User: The target is a MarR family protein from Parasphingorhabdus.

Target sequence: MGDLIIMTKRNDKEAASLARFARMLISDRRKREELFPPLLFSDPAWDMLLDLFAAEAEGKKISITSLSIASAAPQSTAQRWIDTLVEKKLIRREPDPVDKRRIYVRLSNSGYQNMRDYLGELTQQWHGYAAQSPGQNS

Starting binder sequence: MSLREVFKILGTLQDNLIAVAHPENTEKSEDFQRAMSNIMEFLKKVLKEGDRVDADEVISFLEKLKGSVKNENLKRAIQMAIDRVKEVKAAE

The two are predicted to dock like this:
Amino acid sequence: MGDLIIMTKRNDKEAASLARFARMLISDRRKREELFPPLLFSDPAWDMLLDLFAAEAEGKKISITSLSIASAAPQSTAQRWIDTLVEKKLIRREPDPVDKRRIYVRLSNSGYQNMRDYLGELTQQWHGYAAQSPGQNS
Amino acid sequence: MSLREVFKILGTLQDNLIAVAHPENTEKSEDFQRAMSNIMEFLKKVLKEGDRVDADEVISFLEKLKGSVKNENLKRAIQMAIDRVKEVKAAE
Repeated sequence: MGDLIIMTKRNDKEAASLARFARMLISDRRKREELFPPLLFSDPAWDMLLDLFAAEAEGKKISITSLSIASAAPQSTAQRWIDTLVEKKLIRREPDPVDKRRIYVRLSNSGYQNMRDYLGELTQQWHGYAAQSPGQNS
Repeated sequence: MSLREVFKILGTLQDNLIAVAHPENTEKSEDFQRAMSNIMEFLKKVLKEGDRVDADEVISFLEKLKGSVKNENLKRAIQMAIDRVKEVKAAE
């Protein structure tokens, strides 16, 4: 019974659009890392969150191993970030019911909602900037 | 200005250009594609210049980039990057 009333939809049209945006960000970050020193762009926790957000809308399950690769960080560093994100309740582990050696990772309800809100705000800030440009905000 | 500062500002600009070009607001235009490519070419150029980059060179590049796009949201995103470079220059 749980929290069915408070579920955030993760597969609607807006979620699919934001997942595609997340994939564009991931793709561009990979291109930069191919051409330039990784220290300038490495953000393992953020890269993990983007990958998990996009995977959710695509119906994909992400293993701990796949998430470590997505972080573009050494495996030990990636494991520490995964532990931290679980401790902060942004992601959660799910054992594979068929192969118990395999552990999947997913965004928690709060982690998903935070990512959805942030990515939505990022894309929406450009709506309505048509005829007037008031200069920069500081 | 430092090479790291240039990469952070132009990386943020690329993220904002992608947000402008997101499917609902997409500029499937040559302007978006050219702007992204020009930023990458500029970063390759300044990587060869060592750990310091002339802020006026970055501003000059961004002003030219801004003039090369028609979409007002692309122009606004580029202007935000220009303003950020000017802030860094003034703090030095």

All structures and outcomes here are computed predictions, not measurements of affinity.

What happens with D15A, M80E and E87D together in the binder?

Advisor: The calculation strongly disfavors this mutant, leaving the starting design as the running best. Binder D15, in helix 1, originally forms a salt bridge with target R32. In helix 4, M80 packs against target W126, while E87 has no stable contact. The mutant has no reliable pose, and no single substitution can be blamed.

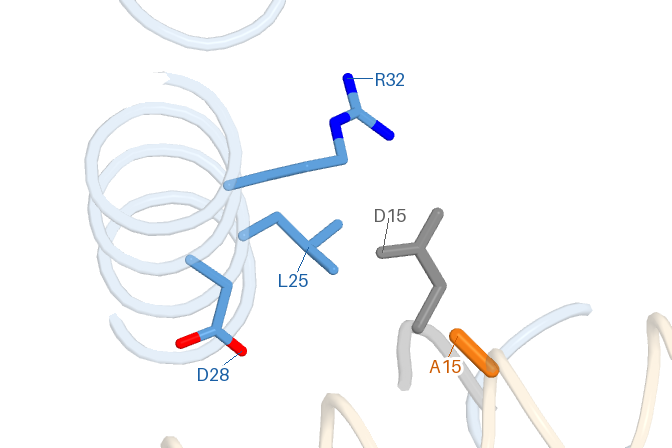
D15A near target L25, D28 and R32, with the old side chain gray, the new one orange and target residues blue. Only one of the repeated predictions is pictured each time, with dashes for its possible hydrogen bonds; the description keeps to bonds found in a majority of the models.

User: What about D15K alone?

Advisor: It is heavily disfavored, with no dependable binding pose predicted. Aspartate sits near target L25 and the like-charged D28, but pairs with R32. Lysine probably turns that attraction into repulsion.

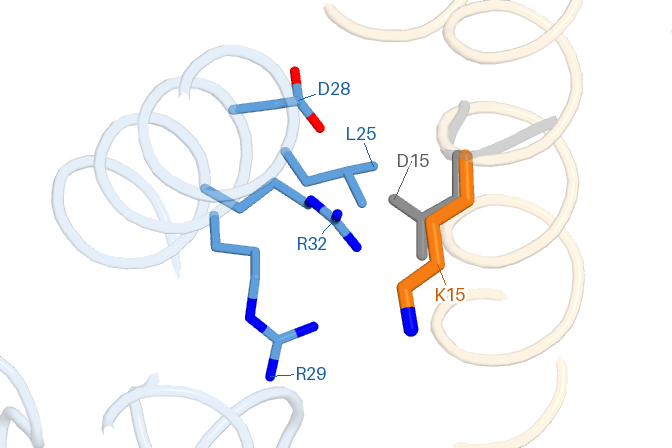
D15K laid onto the earlier pose, near target L25, D28, R29 and R32.

User: And N25G, in a binder loop?

Advisor: The calculation favors it, so it becomes the running best. Neither residue touches the target consistently, so contacts don't explain the gain. Glycine may ease the loop's backbone geometry.

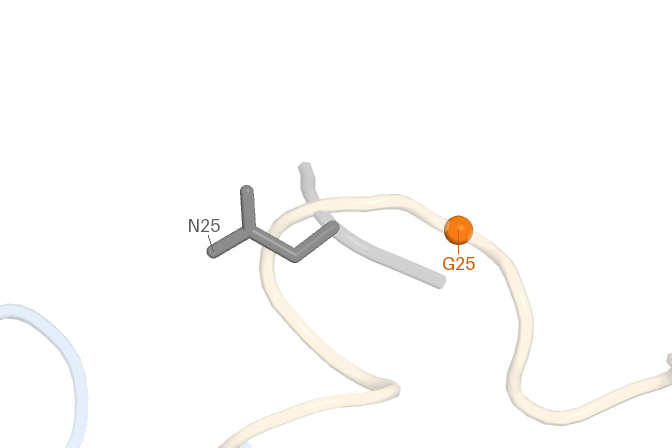
N25G, with the old binder laid onto the new pose and no target residue close enough to draw.

User: How do Q14H, I18Y and A19W fare together in helix 1?

Advisor: They are strongly disfavored. In the running best, Q14 hydrogen-bonds to target R32, I18 rests against target F21, M24, L25 and D28, and A19 meets target F21, L122 and T123. The mutant finds no convincing pose. Larger rings may crowd this surface, though their individual effects are unresolved.

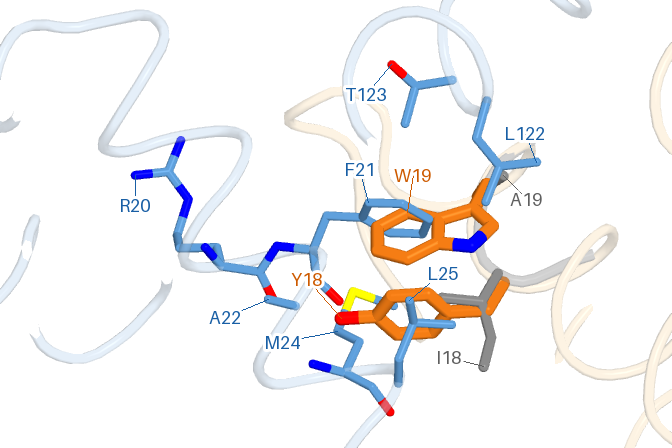
A19W and I18Y laid onto the earlier pose, near target F21, M24, L25, L122 and T123.

User: What does L43V do in helix 2?

Advisor: This mutant is disfavored. Leucine packs against target F36, whereas valine touches L35 instead. Binder K44 also loses F36, although binder M36 gains target D28. The shorter side chain seems to cover the aromatic ring less well.

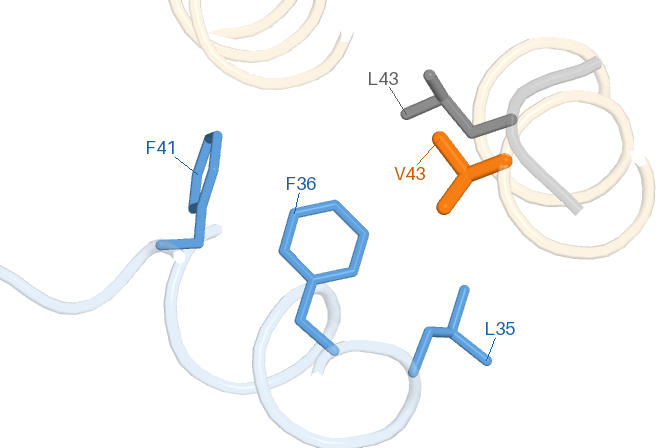
L43V beside target L35, F36 and F41.

User: And N16V in helix 1?

Advisor: The calculation disfavors it by a wide margin. Both residues pack against target W126, so the contacts leave this unexplained. Valine's branching near the backbone, or its lack of a polar group, might be responsible.

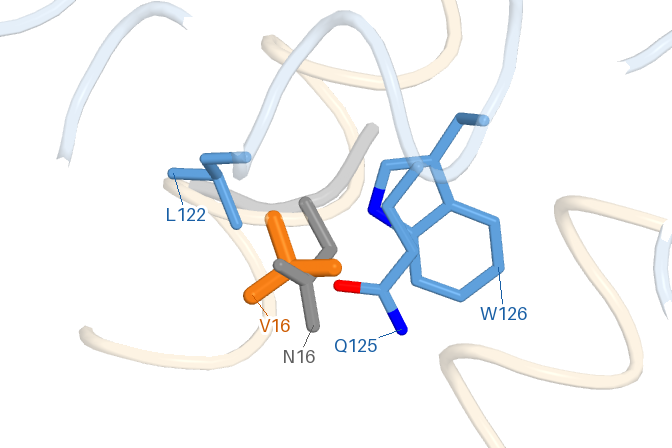
N16V beside target L122, Q125 and W126.

User: What about A19I?

Advisor: It is strongly disfavored. Alanine's methyl group fits against target F21, L122 and T123, while isoleucine yields no reliable pose. There is probably too little room for a larger group, even a hydrophobic one.

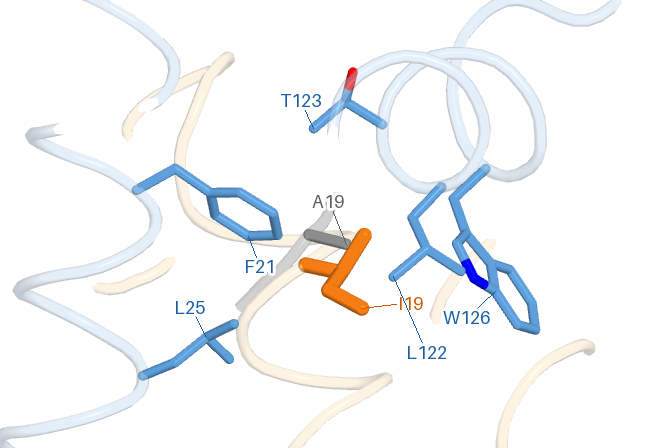
A19I among target F21, L25, L122, T123 and W126.

User: How does L47I compare, in helix 2?

Advisor: The calculation has no real preference, and the running best keeps leucine. Both isomers touch target F36, apparently offering similar nonpolar surface.

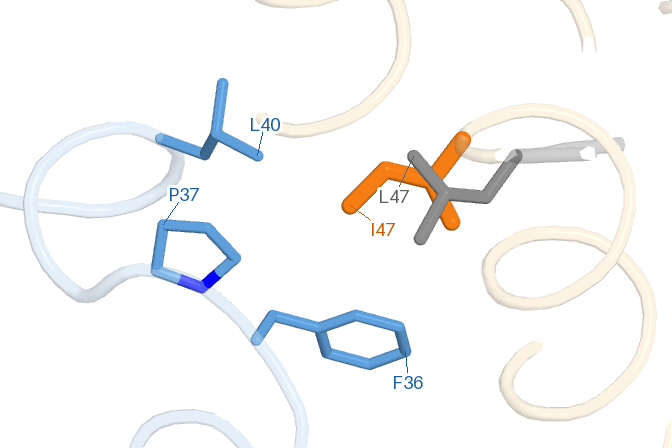
L47I near target F36, P37 and L40.

User: And A19Y?

Advisor: This mutant is heavily disfavored. Alanine's close fit with target F21, L122 and T123 gives way to an uncertain pose. Together with the isoleucine result, this suggests a tight size limit.

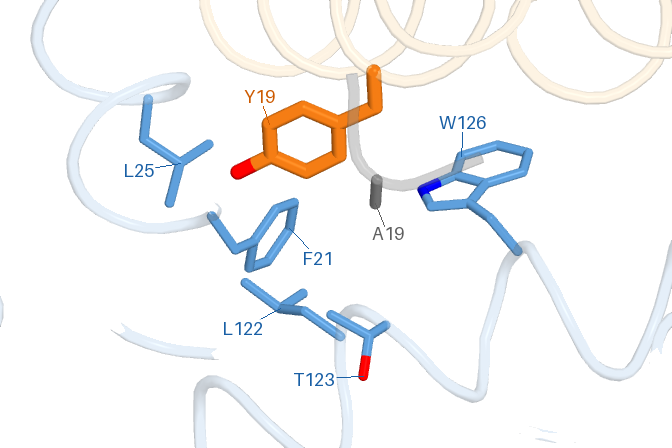
A19Y among target F21, L25, L122, T123 and W126.

User: What happens with H22F in helix 1?

Advisor: It is favored by the calculation and joins N25G in the running best. Histidine hydrogen-bonds to target S17, including its backbone, and touches R20, F21 and M24. Phenylalanine gives up the hydrogen bonds but packs against all four, suggesting that nonpolar coverage matters more here.

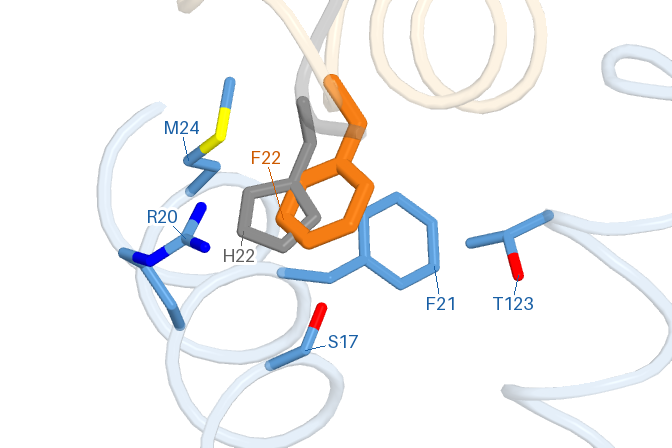
H22F beside target S17, R20, F21 and M24.

User: What about F7L in helix 1?

Advisor: The calculation disfavors it. Phenylalanine spans target F36, L40 and F41, while the smaller leucine misses L40. Binder Q14 and R76 gain contacts, but binder D15 loses its salt bridges to target R29 and R32, and binder M40 leaves target F36. The ring may help seat the wider interface.

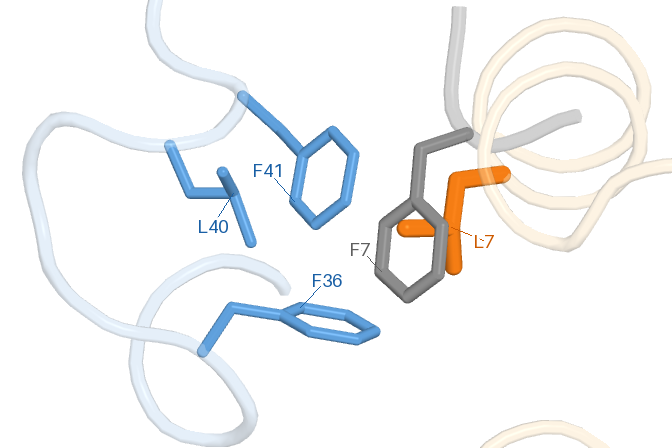
F7L against target F36, L40 and F41.

User: And F22Y?

Advisor: Tyrosine is disfavored. It restores the hydrogen bonds to target S17 and retains F21 and M24, but loses packing with R20. As with histidine, a polar ring seems less suitable than phenylalanine.

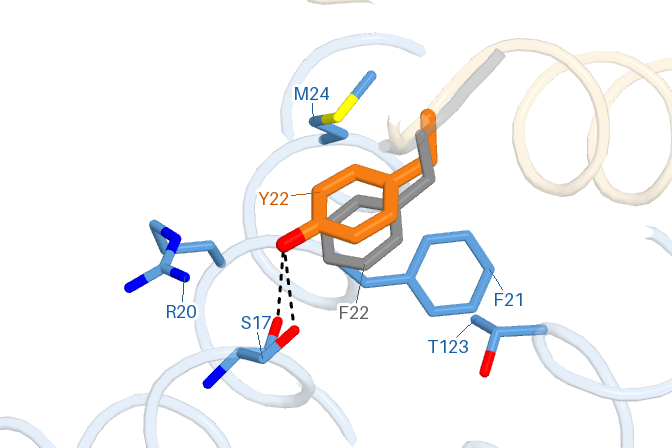
F22Y beside target S17, R20, F21 and M24.

User: How does D15R fare?

Advisor: It is strongly disfavored. Aspartate's salt bridges to target R29 and R32 disappear, and arginine only grazes target L25, Y118 and L122. Binder P23 gains target T123, but binder G11 loses its backbone hydrogen bond to R32, and binder L43 loses target F41. Repulsion between arginines is a likely cause.

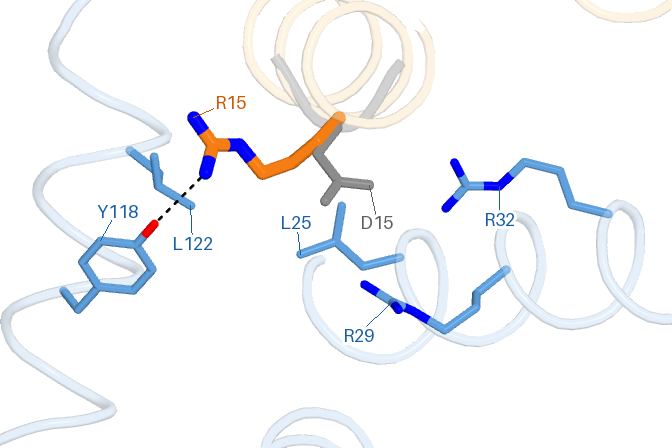
D15R near target L25, R29, R32, Y118 and L122.

User: What about F7L, G11K and F22M together in helix 1?

Advisor: The calculation strongly disfavors the combination, which has no trustworthy pose. It replaces the rings covering the target's F36 and F21 patches, along with the glycine whose backbone bonds to target R32. F7L is already disfavored alone, and the other two cannot be judged separately.

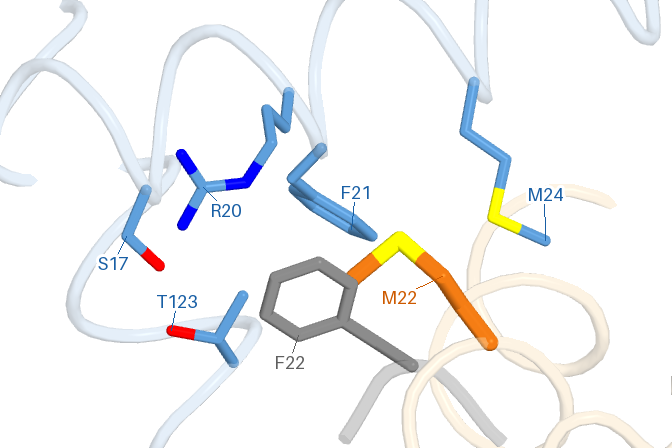
F22M near target S17, R20, F21 and M24.

User: And D15N?

Advisor: This mutant is disfavored. Asparagine keeps the packing against target L25 but cannot form salt bridges with R29 and R32. Since its shape resembles aspartate's, the negative charge appears valuable despite nearby target D28. Neutralizing it costs less than reversing it.

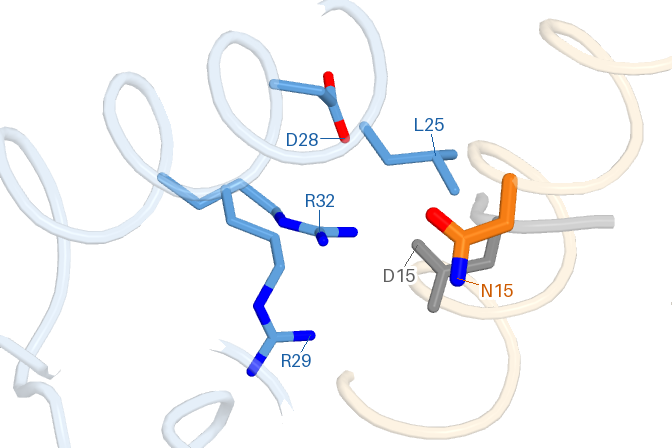
D15N near target L25, D28, R29 and R32.

User: What does P23V do in helix 1?

Advisor: The calculation favors it, and it enters the running best. Proline touches only target H127, while valine also reaches T123 and W126. Binder N73 loses its hydrogen bond to the W126 backbone, but it and binder R76 gain packing with target Y129. Broader coverage plausibly accounts for the gain.

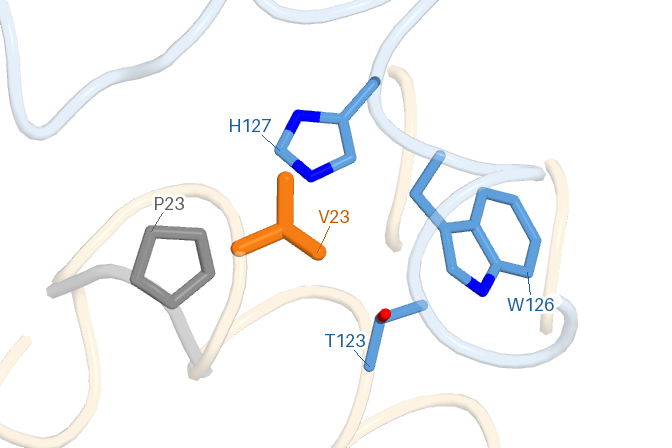
P23V beside target T123, W126 and H127.

User: And A77K in helix 4?

Advisor: It is disfavored by a large margin. Alanine lies against target W126, whereas lysine hydrogen-bonds to target Q125 instead, and binder N73 loses target Y129. A long, charged side chain probably disturbs the close fit around the tryptophan.

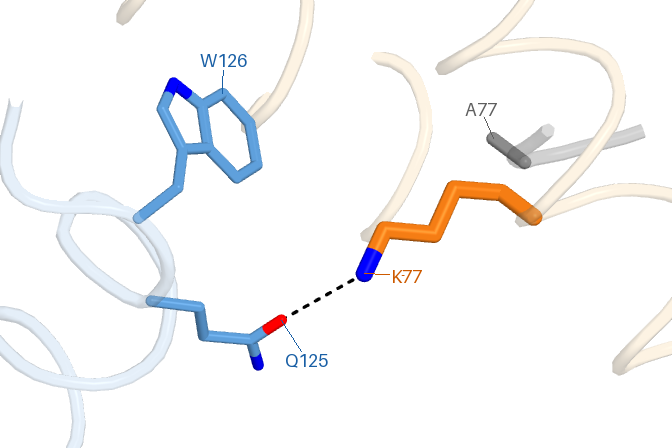
A77K near target Q125 and W126.

User: How do Q14L, N16Q and L47E fare together?

Advisor: This mutant is favored and becomes the running best. L14 replaces a hydrogen bond to target R32 with packing against it. Q16 keeps contact with target W126 and adds hydrogen bonds to it and Q125, perhaps through its longer reach. E47 leaves target F36 and just brushes P37 and L40. Elsewhere, binder R76 gains target W126, while binder D15 loses target R29 and binder M40 loses target F36. No one substitution can take the credit.

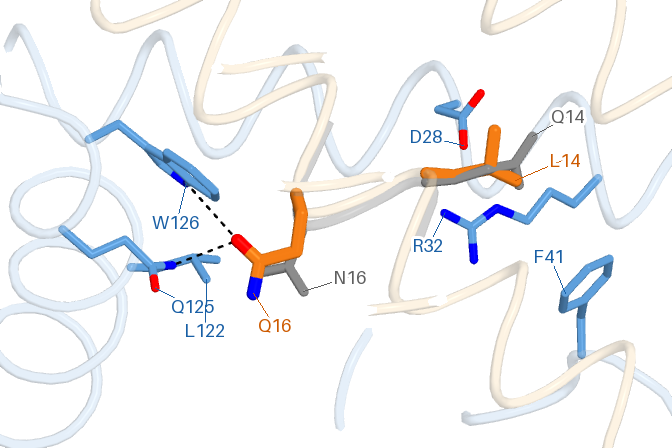
N16Q and Q14L near target R32, Q125 and W126.

User: Which design is best overall, and what does this target want?

Advisor: The best carries Q14L, N16Q, H22F, P23V, N25G and L47E. The calculation strongly favors it over the start and models its interface confidently.

Its sequence is: MSLREVFKILGTLLDQLIAVAFVEGTEKSEDFQRAMSNIMEFLKKVEKEGDRVDADEVISFLEKLKGSVKNENLKRAIQMAIDRVKEVKAAE

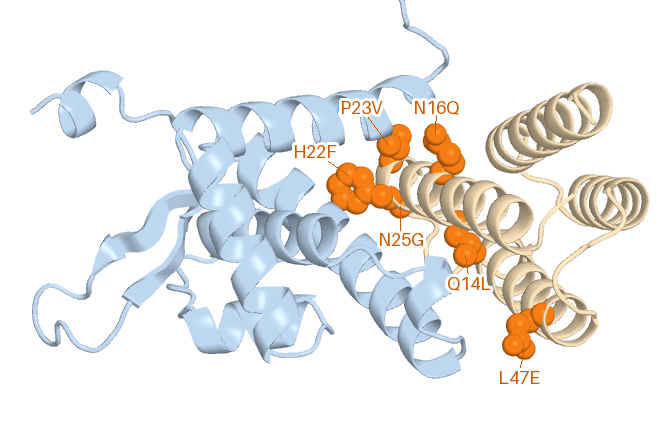
The final complex, with the target pale blue, the binder pale orange and side chains that differ from the start as orange spheres.

The predictions favor covering three hydrophobic patches. Around target F36, L40 and F41, they prefer binder F7 and L43 to smaller side chains. Around target F21 and M24, they favor a nonpolar ring at binder position 22 and a small residue at 19, alongside I18. Around target W126, they favor valine at binder position 23 and alanine at 77, with V20, N73, R76 and M80 adding packing. Glutamine at 16 supplies hydrogen bonds there, although its benefit is not isolated.

Between the patches, the predictions favor an acidic binder residue at 15 facing target R32, and away from the interface, glycine at 25. They disfavor a neutral or positive residue at 15, valine at 16, bulk at 19, polar rings at 22 and lysine at 77, even where a substitution adds a hydrogen bond.